Designing a minibinder against Leptonema ribonuclease H

A surface rich in charges, amides and exposed backbone is hard to bind, because water already satisfies its polar groups and a binder must make up for each hydrogen bond it displaces. This site on ribonuclease H from Leptonema posed that problem, with acidic and basic side chains close together around a modest nonpolar patch. All structures and binding outcomes described here were predicted by computation, and none was measured.

The target sequence: MEFYLFCDGASRGNPGPAACAAIIYKNSPDSDALLRLGKVLGTATNNVAEYQGLILGLEGLLDHLAKDGVAPASVSLHIRMDSELIIRQLTGQYKVKHEAMKPLFARAKGMLSQFAAVRPEHVRREFNKEADQLANRHLDGLA

The starting binder, of 65 residues: DEEDEAYDRIFERMQAFLDYLEDRGFSKEEILARLKQFVREEGKIYPNFPERLEKIMFEMYEDLF

Predicted structure:
């Protein structure tokens, strides 16, 4: 059983007013979205906002799986982000340095460890437009 | 594939260069300026490398401070 999680964050001012979003697809990213999640973050940096989008998506997916009686250990999860840094941190190709990022990284890794397989992938911004637009819609509600 | 391997080698060298600058105690402004020059000089091999490297450079820089 496969799921696709696209996530993004937006910050205006870096740090500044921020929001994040996650969009989840079952079986194919070409299908209708299973979940569309977003929230306002208050003041955050770009990197923090993007991690919060990942966490929001992971929490939403795990909650959905629990309600459907599906064990995460039976799920292959594809993660797609336009943050190359975060993808490289998730794959062990770059060490998390900033203290503000370390607890977010640890929380994300803890949730990811529940899945049968995890495939983090950096995608260019044009291939993450829906998550980007959803995050910005939440942020525009602040502005 | 060959483009991907070239990019990864440049990224590894950029990461090592950043570690060097940190260890030498360079200021925040000096680190960013030197990383920008690294990206300009090393990223010329493929047309899309400068833009991609600059984006991750700013992400790495934010992760420092």
């Amino acid at each position: 059983m496969e799921f696709y999680l696209f996530c993004d964050g937006a910050s205006r001012g870096n740090p500044g007013p921020a929001a994040c979003a996650a969009i989840i697809y079952k079986n194919s990213p070409d299908s209708d979205a299973l979940l569309r999640l977003g929230k306002v973050l208050g003041t955050a940096t770009n990197n923090v906002a993007e991690y919060q989008g990942l966490i929001l998506g992971l929490e939403g997916l795990l909650d959905h799986l629990a309600k459907d009686g599906v064990a995460p250990a039976s799920v292959s999860l594809h993660i797609r982000m336009d943050s190359e840094l975060i993808i490289r941190q998730l794959t062990g190709q770059y060490k998390v340095k900033h203290e503000a990022m370390k607890p977010l990284f640890a929380r994300a890794k803890g949730m990811l460890s529940q899945f049968a397989a995890v495939r983090p992938e950096h995608v260019r911004r044009e291939f993450n437009k829906e998550a980007d637009q959803l995050a910005n819609r939440h942020l525009d509600g602040l502005a | 594939d060959e483009e991907d391997e070239a990019y990864d080698r440049i990224f590894e060298r950029m990461q090592a260069f950043l570690d060097y600058l940190e260890d030498r105690g360079f200021s925040k402004e000096e680190i960013l300026a030197r990383l920008k020059q690294f990206v300009r000089e090393e990223g010329k091999i493929y047309p899309n490398f400068p833009e991609r490297l600059e984006k991750i450079m700013f992400e790495m820089y934010e992760d420092l401070f």

The binder met the target with its first and third helices and its short tail. Each mutant was made from the best design so far, the incumbent, and compared with it.

The first mutant was I56V+E62N, both in helix 3. I56 had rested against the target's E84 and L85, while E62 had lain along target residues T45 to N47, hydrogen bonding to N14, T45 and the N47 backbone. The predicted effect on binding was strongly detrimental. Both shorter side chains only grazed the target, suggesting a loss of reach, though neither could be blamed separately.

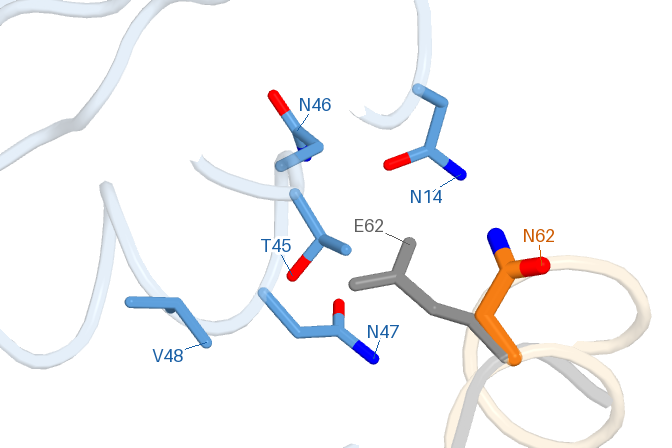
E62N, with the old side chain in gray, the new one in orange, and target residues N14, T45, N46 and N47 in blue. Each close-up shows one of several predicted models, with close polar atoms joined by dashes; the description keeps to bonds found in a majority of the models.

R52K+E62L changed the same glutamate along with R52, which had formed a salt bridge with the target's E84 while sitting near its R88. The binder's modelled hold was much weaker. K52 scarcely reached E84, L62 only brushed the target's N14 and N46, and binder residues E59 and D63 also lost contacts. A leucine side chain cannot hydrogen bond, which may have mattered, but so may the lost salt bridge.

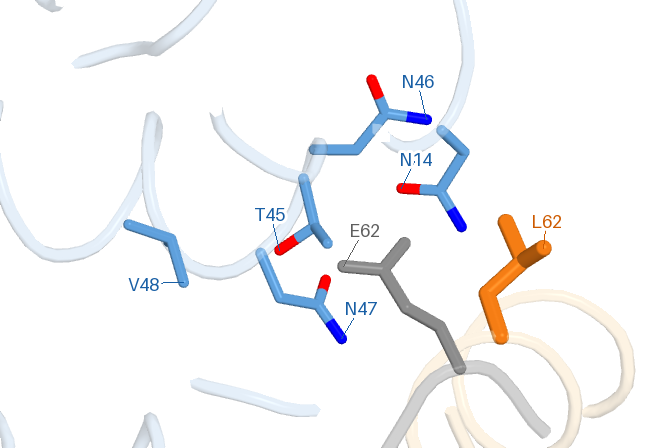
E62L beside target residues N14, T45, N46 and N47.

D8Y replaced a helix 1 aspartate that had paired with the target's R88. Computed against the incumbent, it was sharply negative for binding. The binder could not be placed with confidence, so losing the charge pair was a plausible cause without a reliable structure to support it.

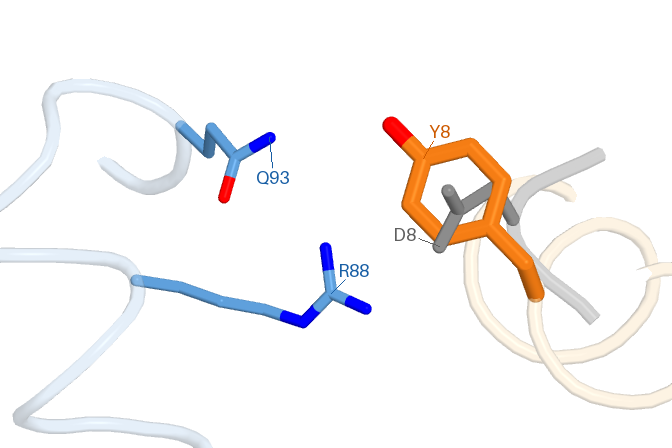
D8Y with target residues R88 and Q93.

D63I altered the end of helix 3, where D63 had nestled against the target's L85 and K97 and hydrogen bonded to the backbone of K97 and H98. Predicted affinity sank far below the incumbent's. Isoleucine touched L85 and H98 and kept a main-chain bond to H98, and binder Q15 gained a bond to the target's Q93 backbone. The aspartate's side-chain bonds were gone, however, probably leaving that target loop less well satisfied.

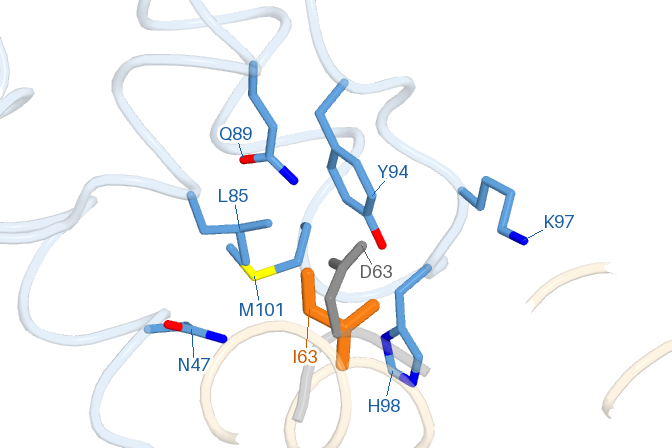
D63I among target residues L85, K97 and H98.

I56L moved a branch in the side chain that lay against the target's E84 and L85. Its computed effect on binding was very unfavorable. Leucine kept contact with E84 but not L85, and binder Y7 lost its hydrogen bond to E84, although binder K55 gained a salt bridge to the target's E50. The new shape seemed to have shifted how the helices sat.

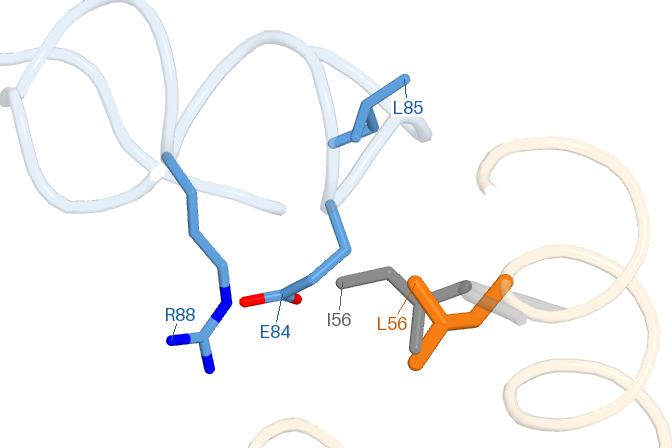
I56L beside target residues E84, L85 and R88.

F11Y+L64I changed a helix 1 ring that had leaned on the target's R88 and Y94, and a tail residue that had touched its K97. In this mutant, the predicted grip was far weaker. No trustworthy arrangement of the complex emerged, so contacts could not explain the loss or assign it to either replacement.

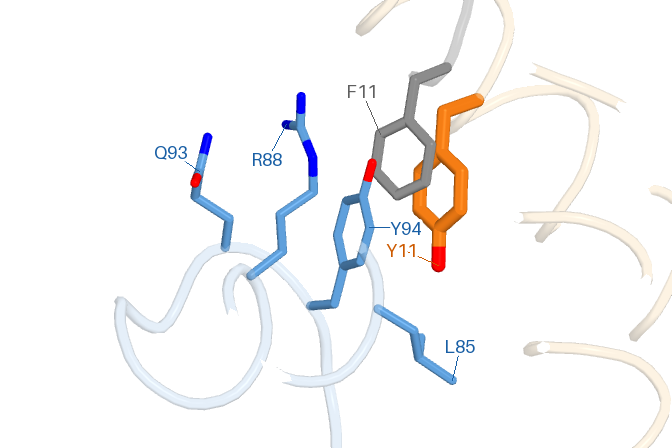
F11Y with target residues L85, R88 and Y94.

D63N put an amide in place of the carboxylate that had bonded to the backbone of the target's K97 and H98. The computed comparison was heavily negative for binding. Yet asparagine kept a bond to the K97 backbone and added others to the target's Q89 and K95 backbone, so the contacts did not explain the result. Perhaps the negative charge itself was valuable beside a loop bearing lysines.

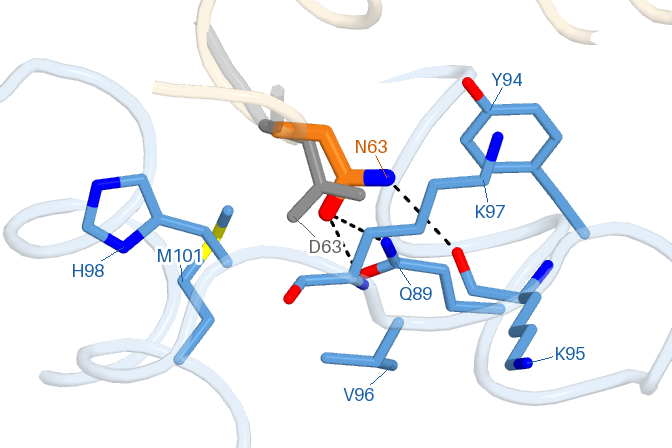
D63N among target residues Q89, K95, K97 and H98.

E22K+D63Y reversed a helix 1 charge that had paired with the target's K97 and put a ring in place of the aspartate against the same loop. Expected affinity fell far below the incumbent's. K22 found no lasting partner. Y63 made broad contact and still bonded to the loop backbone, but binder E59 and E62 lost bonds to the target's N47 and T45, respectively. Lost negative charge and added bulk could both have contributed.

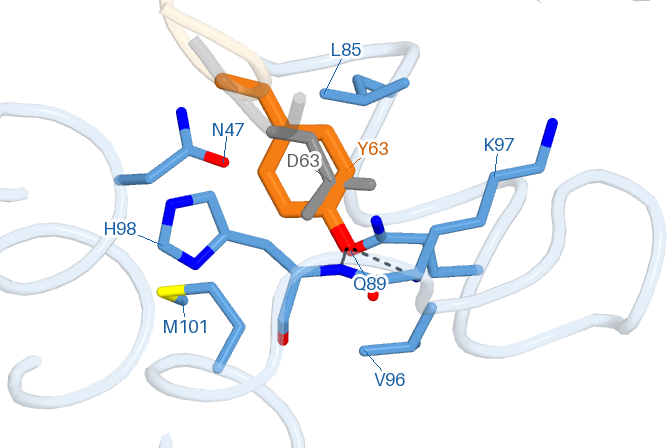
D63Y among target residues N47, L85, K97, H98 and M101.

D8E+Q15A lengthened the acid paired with the target's R88 and trimmed a helix 1 glutamine that had lain against its Y94. The predicted effect on binding was favorable, and this mutant became the incumbent. E8 kept the salt bridge, while A15 only skimmed Y94. Glutamate may have reached the arginine more comfortably, and both new residues suit a helix, but the credit could not be divided.

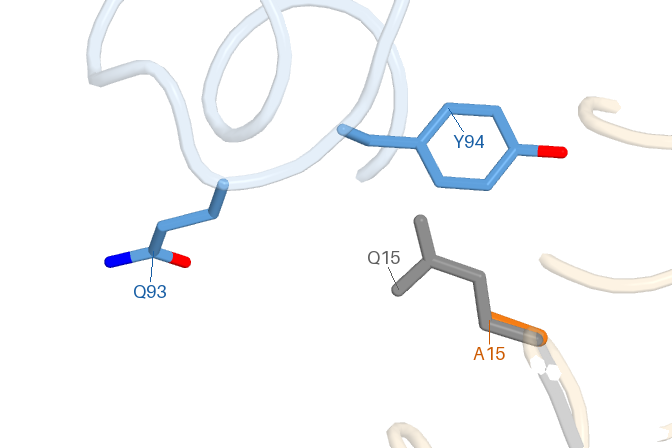
Q15A beside target residues Q93 and Y94.

E8A+K55E removed the acid facing the target's R88 and reversed the charge of a helix 3 lysine that had bonded to its D82 backbone. The modelled hold was weaker than the new incumbent's. A8 made no steady contact, whereas E55 formed a salt bridge with the target's R125, and binder I56 and E59 gained contacts with its L85 and S83, respectively. These gains apparently fell short of repaying the lost pairing.

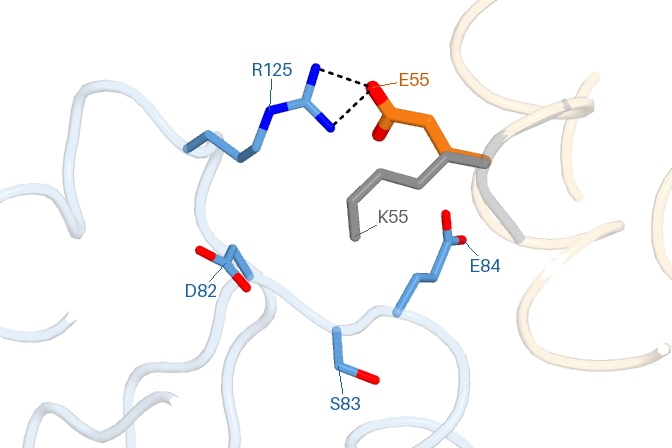
K55E with target residues D82, S83, E84 and R125.

E8A alone took away the glutamate paired with the target's R88 and left binder K55 in place. Computed against the incumbent, it was strongly negative for binding. Alanine again had no stable partner, which supported the need for an acid here and agreed with D8Y. The milder loss in the double mutant suggested that K55E had partly compensated.

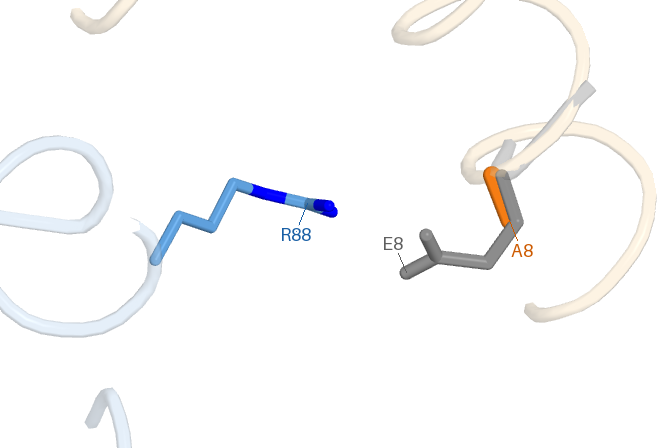
E8A opposite target residue R88.

I56L was then made in the incumbent carrying D8E+Q15A, where I56 rested only against the target's E84. Predicted affinity rose above the incumbent's, and the replacement was carried forward. Leucine now contacted both E84 and L85 of the target. In the starting design the same replacement had lost the L85 contact and fared badly, so the better isomer seemed to be whichever reached L85 in that background.

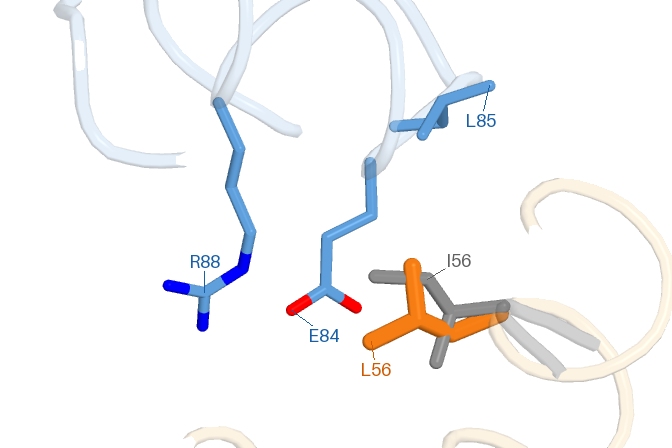
I56L near target residues E84, L85 and R88.

F65Q changed the binder's terminal residue, whose backbone had hydrogen bonded to the target's H98. The computed effect on binding was favorable, and this mutant became the incumbent. Glutamine bonded to the target's E99 instead, although binder E62 lost a bond to target N47 and binder L64 slipped off target K97. A polar side chain probably suited this edge better than a ring with no steady packing partner.

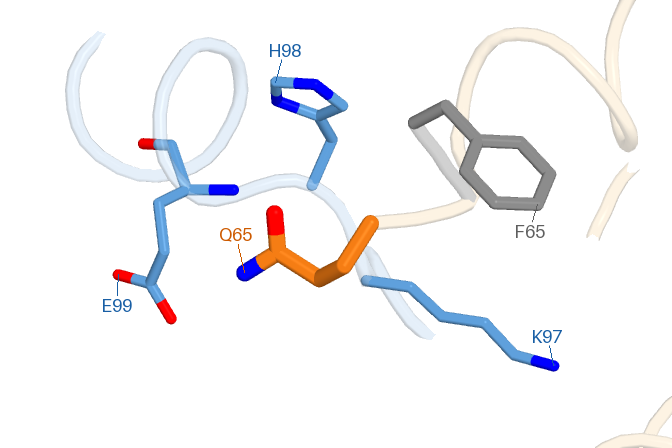
F65Q beside target residues K97, H98 and E99.

D63N was repeated in this background, where the aspartate bonded to the target's Q89 as well as its K97 and H98 backbone. The binder's predicted hold was weaker. Asparagine kept the Q89 bond and again traded a side-chain bond to the H98 backbone for one to the target's K95 backbone. Binder L56 lost target L85, and binder E62 lost target N14. An amide donates hydrogen bonds where a carboxylate only accepts them, which may have reseated the helix.

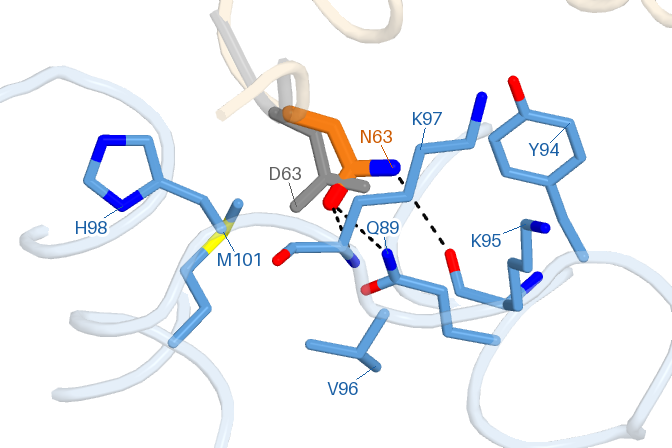
D63N with target residues Q89, K95, K97 and M101.

L56E put a charge where leucine had pressed against the target's E84 and L85. The computed outcome was severely negative for binding. Glutamate bonded to the backbone of both, but helix 1 changed partners: Y7 and E8 let go of the target's E84 and R88, while binder E3 and D4 paired with its R124. An acid so close to E84 probably forced a poorer fit.

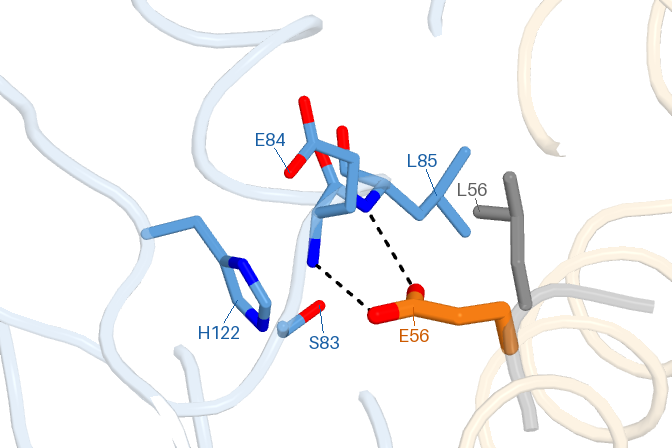
L56E among target residues S83, E84, L85 and H122.

P50R replaced a helix 3 proline that had no steady contact with the target. Predicted affinity stayed about level, and the incumbent was retained. Arginine found no partner either, which probably accounted for the indifference, although binder E22 gained contact with target K97 and binder L56 lost it with target L85.

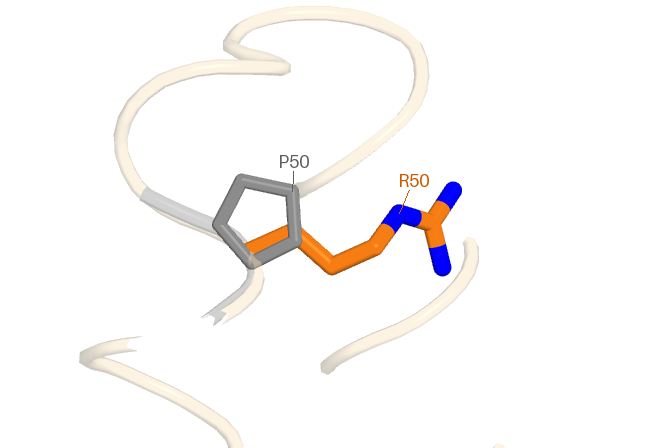
P50R, with no target residue near enough to be drawn.

Y61V shrank another helix 3 residue without a lasting target contact. Its modelled effect on binding was roughly neutral, and it was not kept. Valine also stayed clear of the target. Its neighbors E59 and E62 gained hydrogen bonds to the target's S83 and N47, respectively, with no evident benefit.

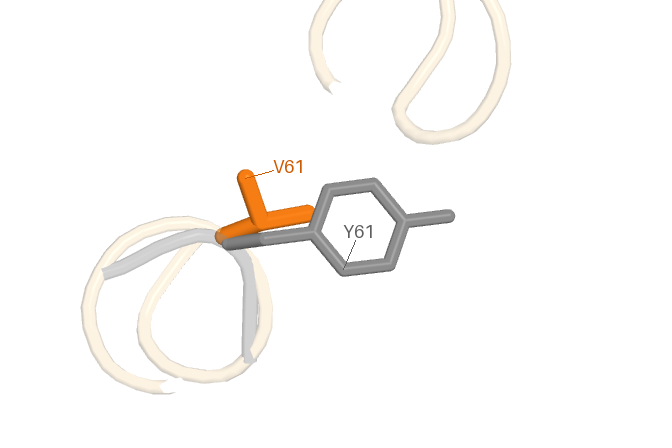
Y61V, with no target residue within drawing distance.

D63R reversed the charge of the aspartate that bonded to the target's Q89 and its K97 and H98 backbone. In this mutant, the expected hold was weaker. Arginine bonded to the target's Y94 but gave up the backbone bonds and brought positive charge near K97. Binder E22 lost its salt bridge to that lysine, and binder Q65 its bond to target E99. As with every other replacement here, losing a compact anion was a likely cause.

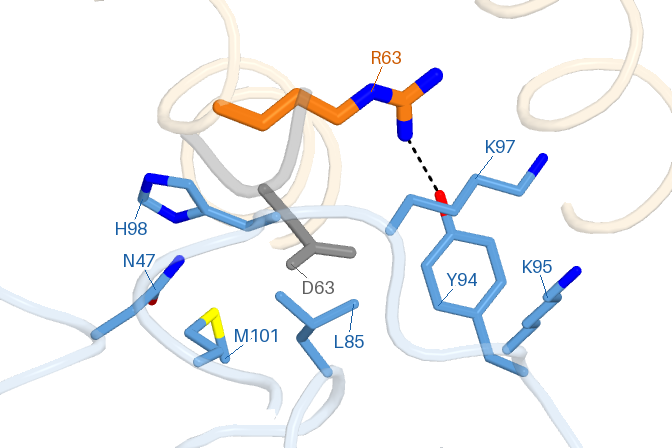
D63R among target residues Y94, K97 and H98.

The best design overall carried D8E+Q15A+I56L+F65Q. It was predicted to bind far better than the start, with a confidently modelled interface.

Its sequence: DEEDEAYERIFERMAAFLDYLEDRGFSKEEILARLKQFVREEGKIYPNFPERLEKLMFEMYEDLQ

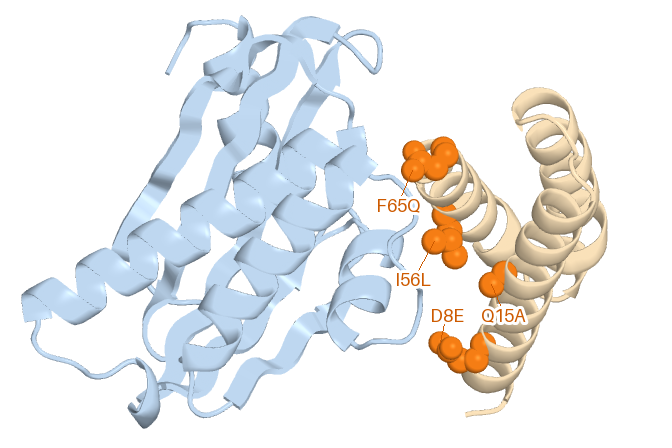
The final complex, with the target in pale blue, the binder in pale orange, and side chains that differ from the start as orange spheres.

The predictions favored a binder that met this target's basic residues with acids. The clearest cases were binder position 8, with glutamate facing the target's R88, and position 63, with aspartate against the backbone of its K97 and H98. Position 56 did best with a nonpolar side chain that reached the target's L85, which in the final background was leucine, and position 65 did better with a glutamine able to bond to the target's E99.

Other contacts were supported less directly, having been changed only in pairs or not at all. Binder E62 engaged the target's N14 and T45 to N47, binder D19 and E22 paired with its K97, and binder Y7, R52 and E59 gathered around its E84. Binder F11, A15 and M60 gave the target's Y94 a nonpolar cover. Positions 50 and 61 tolerated the replacements tried.

The predictions argued against removing the acid at 8, putting an acid at 56, or placing a neutral, bulky or positive residue at 63, even when it offered new contacts. They also favored judging the shape at 56 afresh whenever the rest of the interface had changed.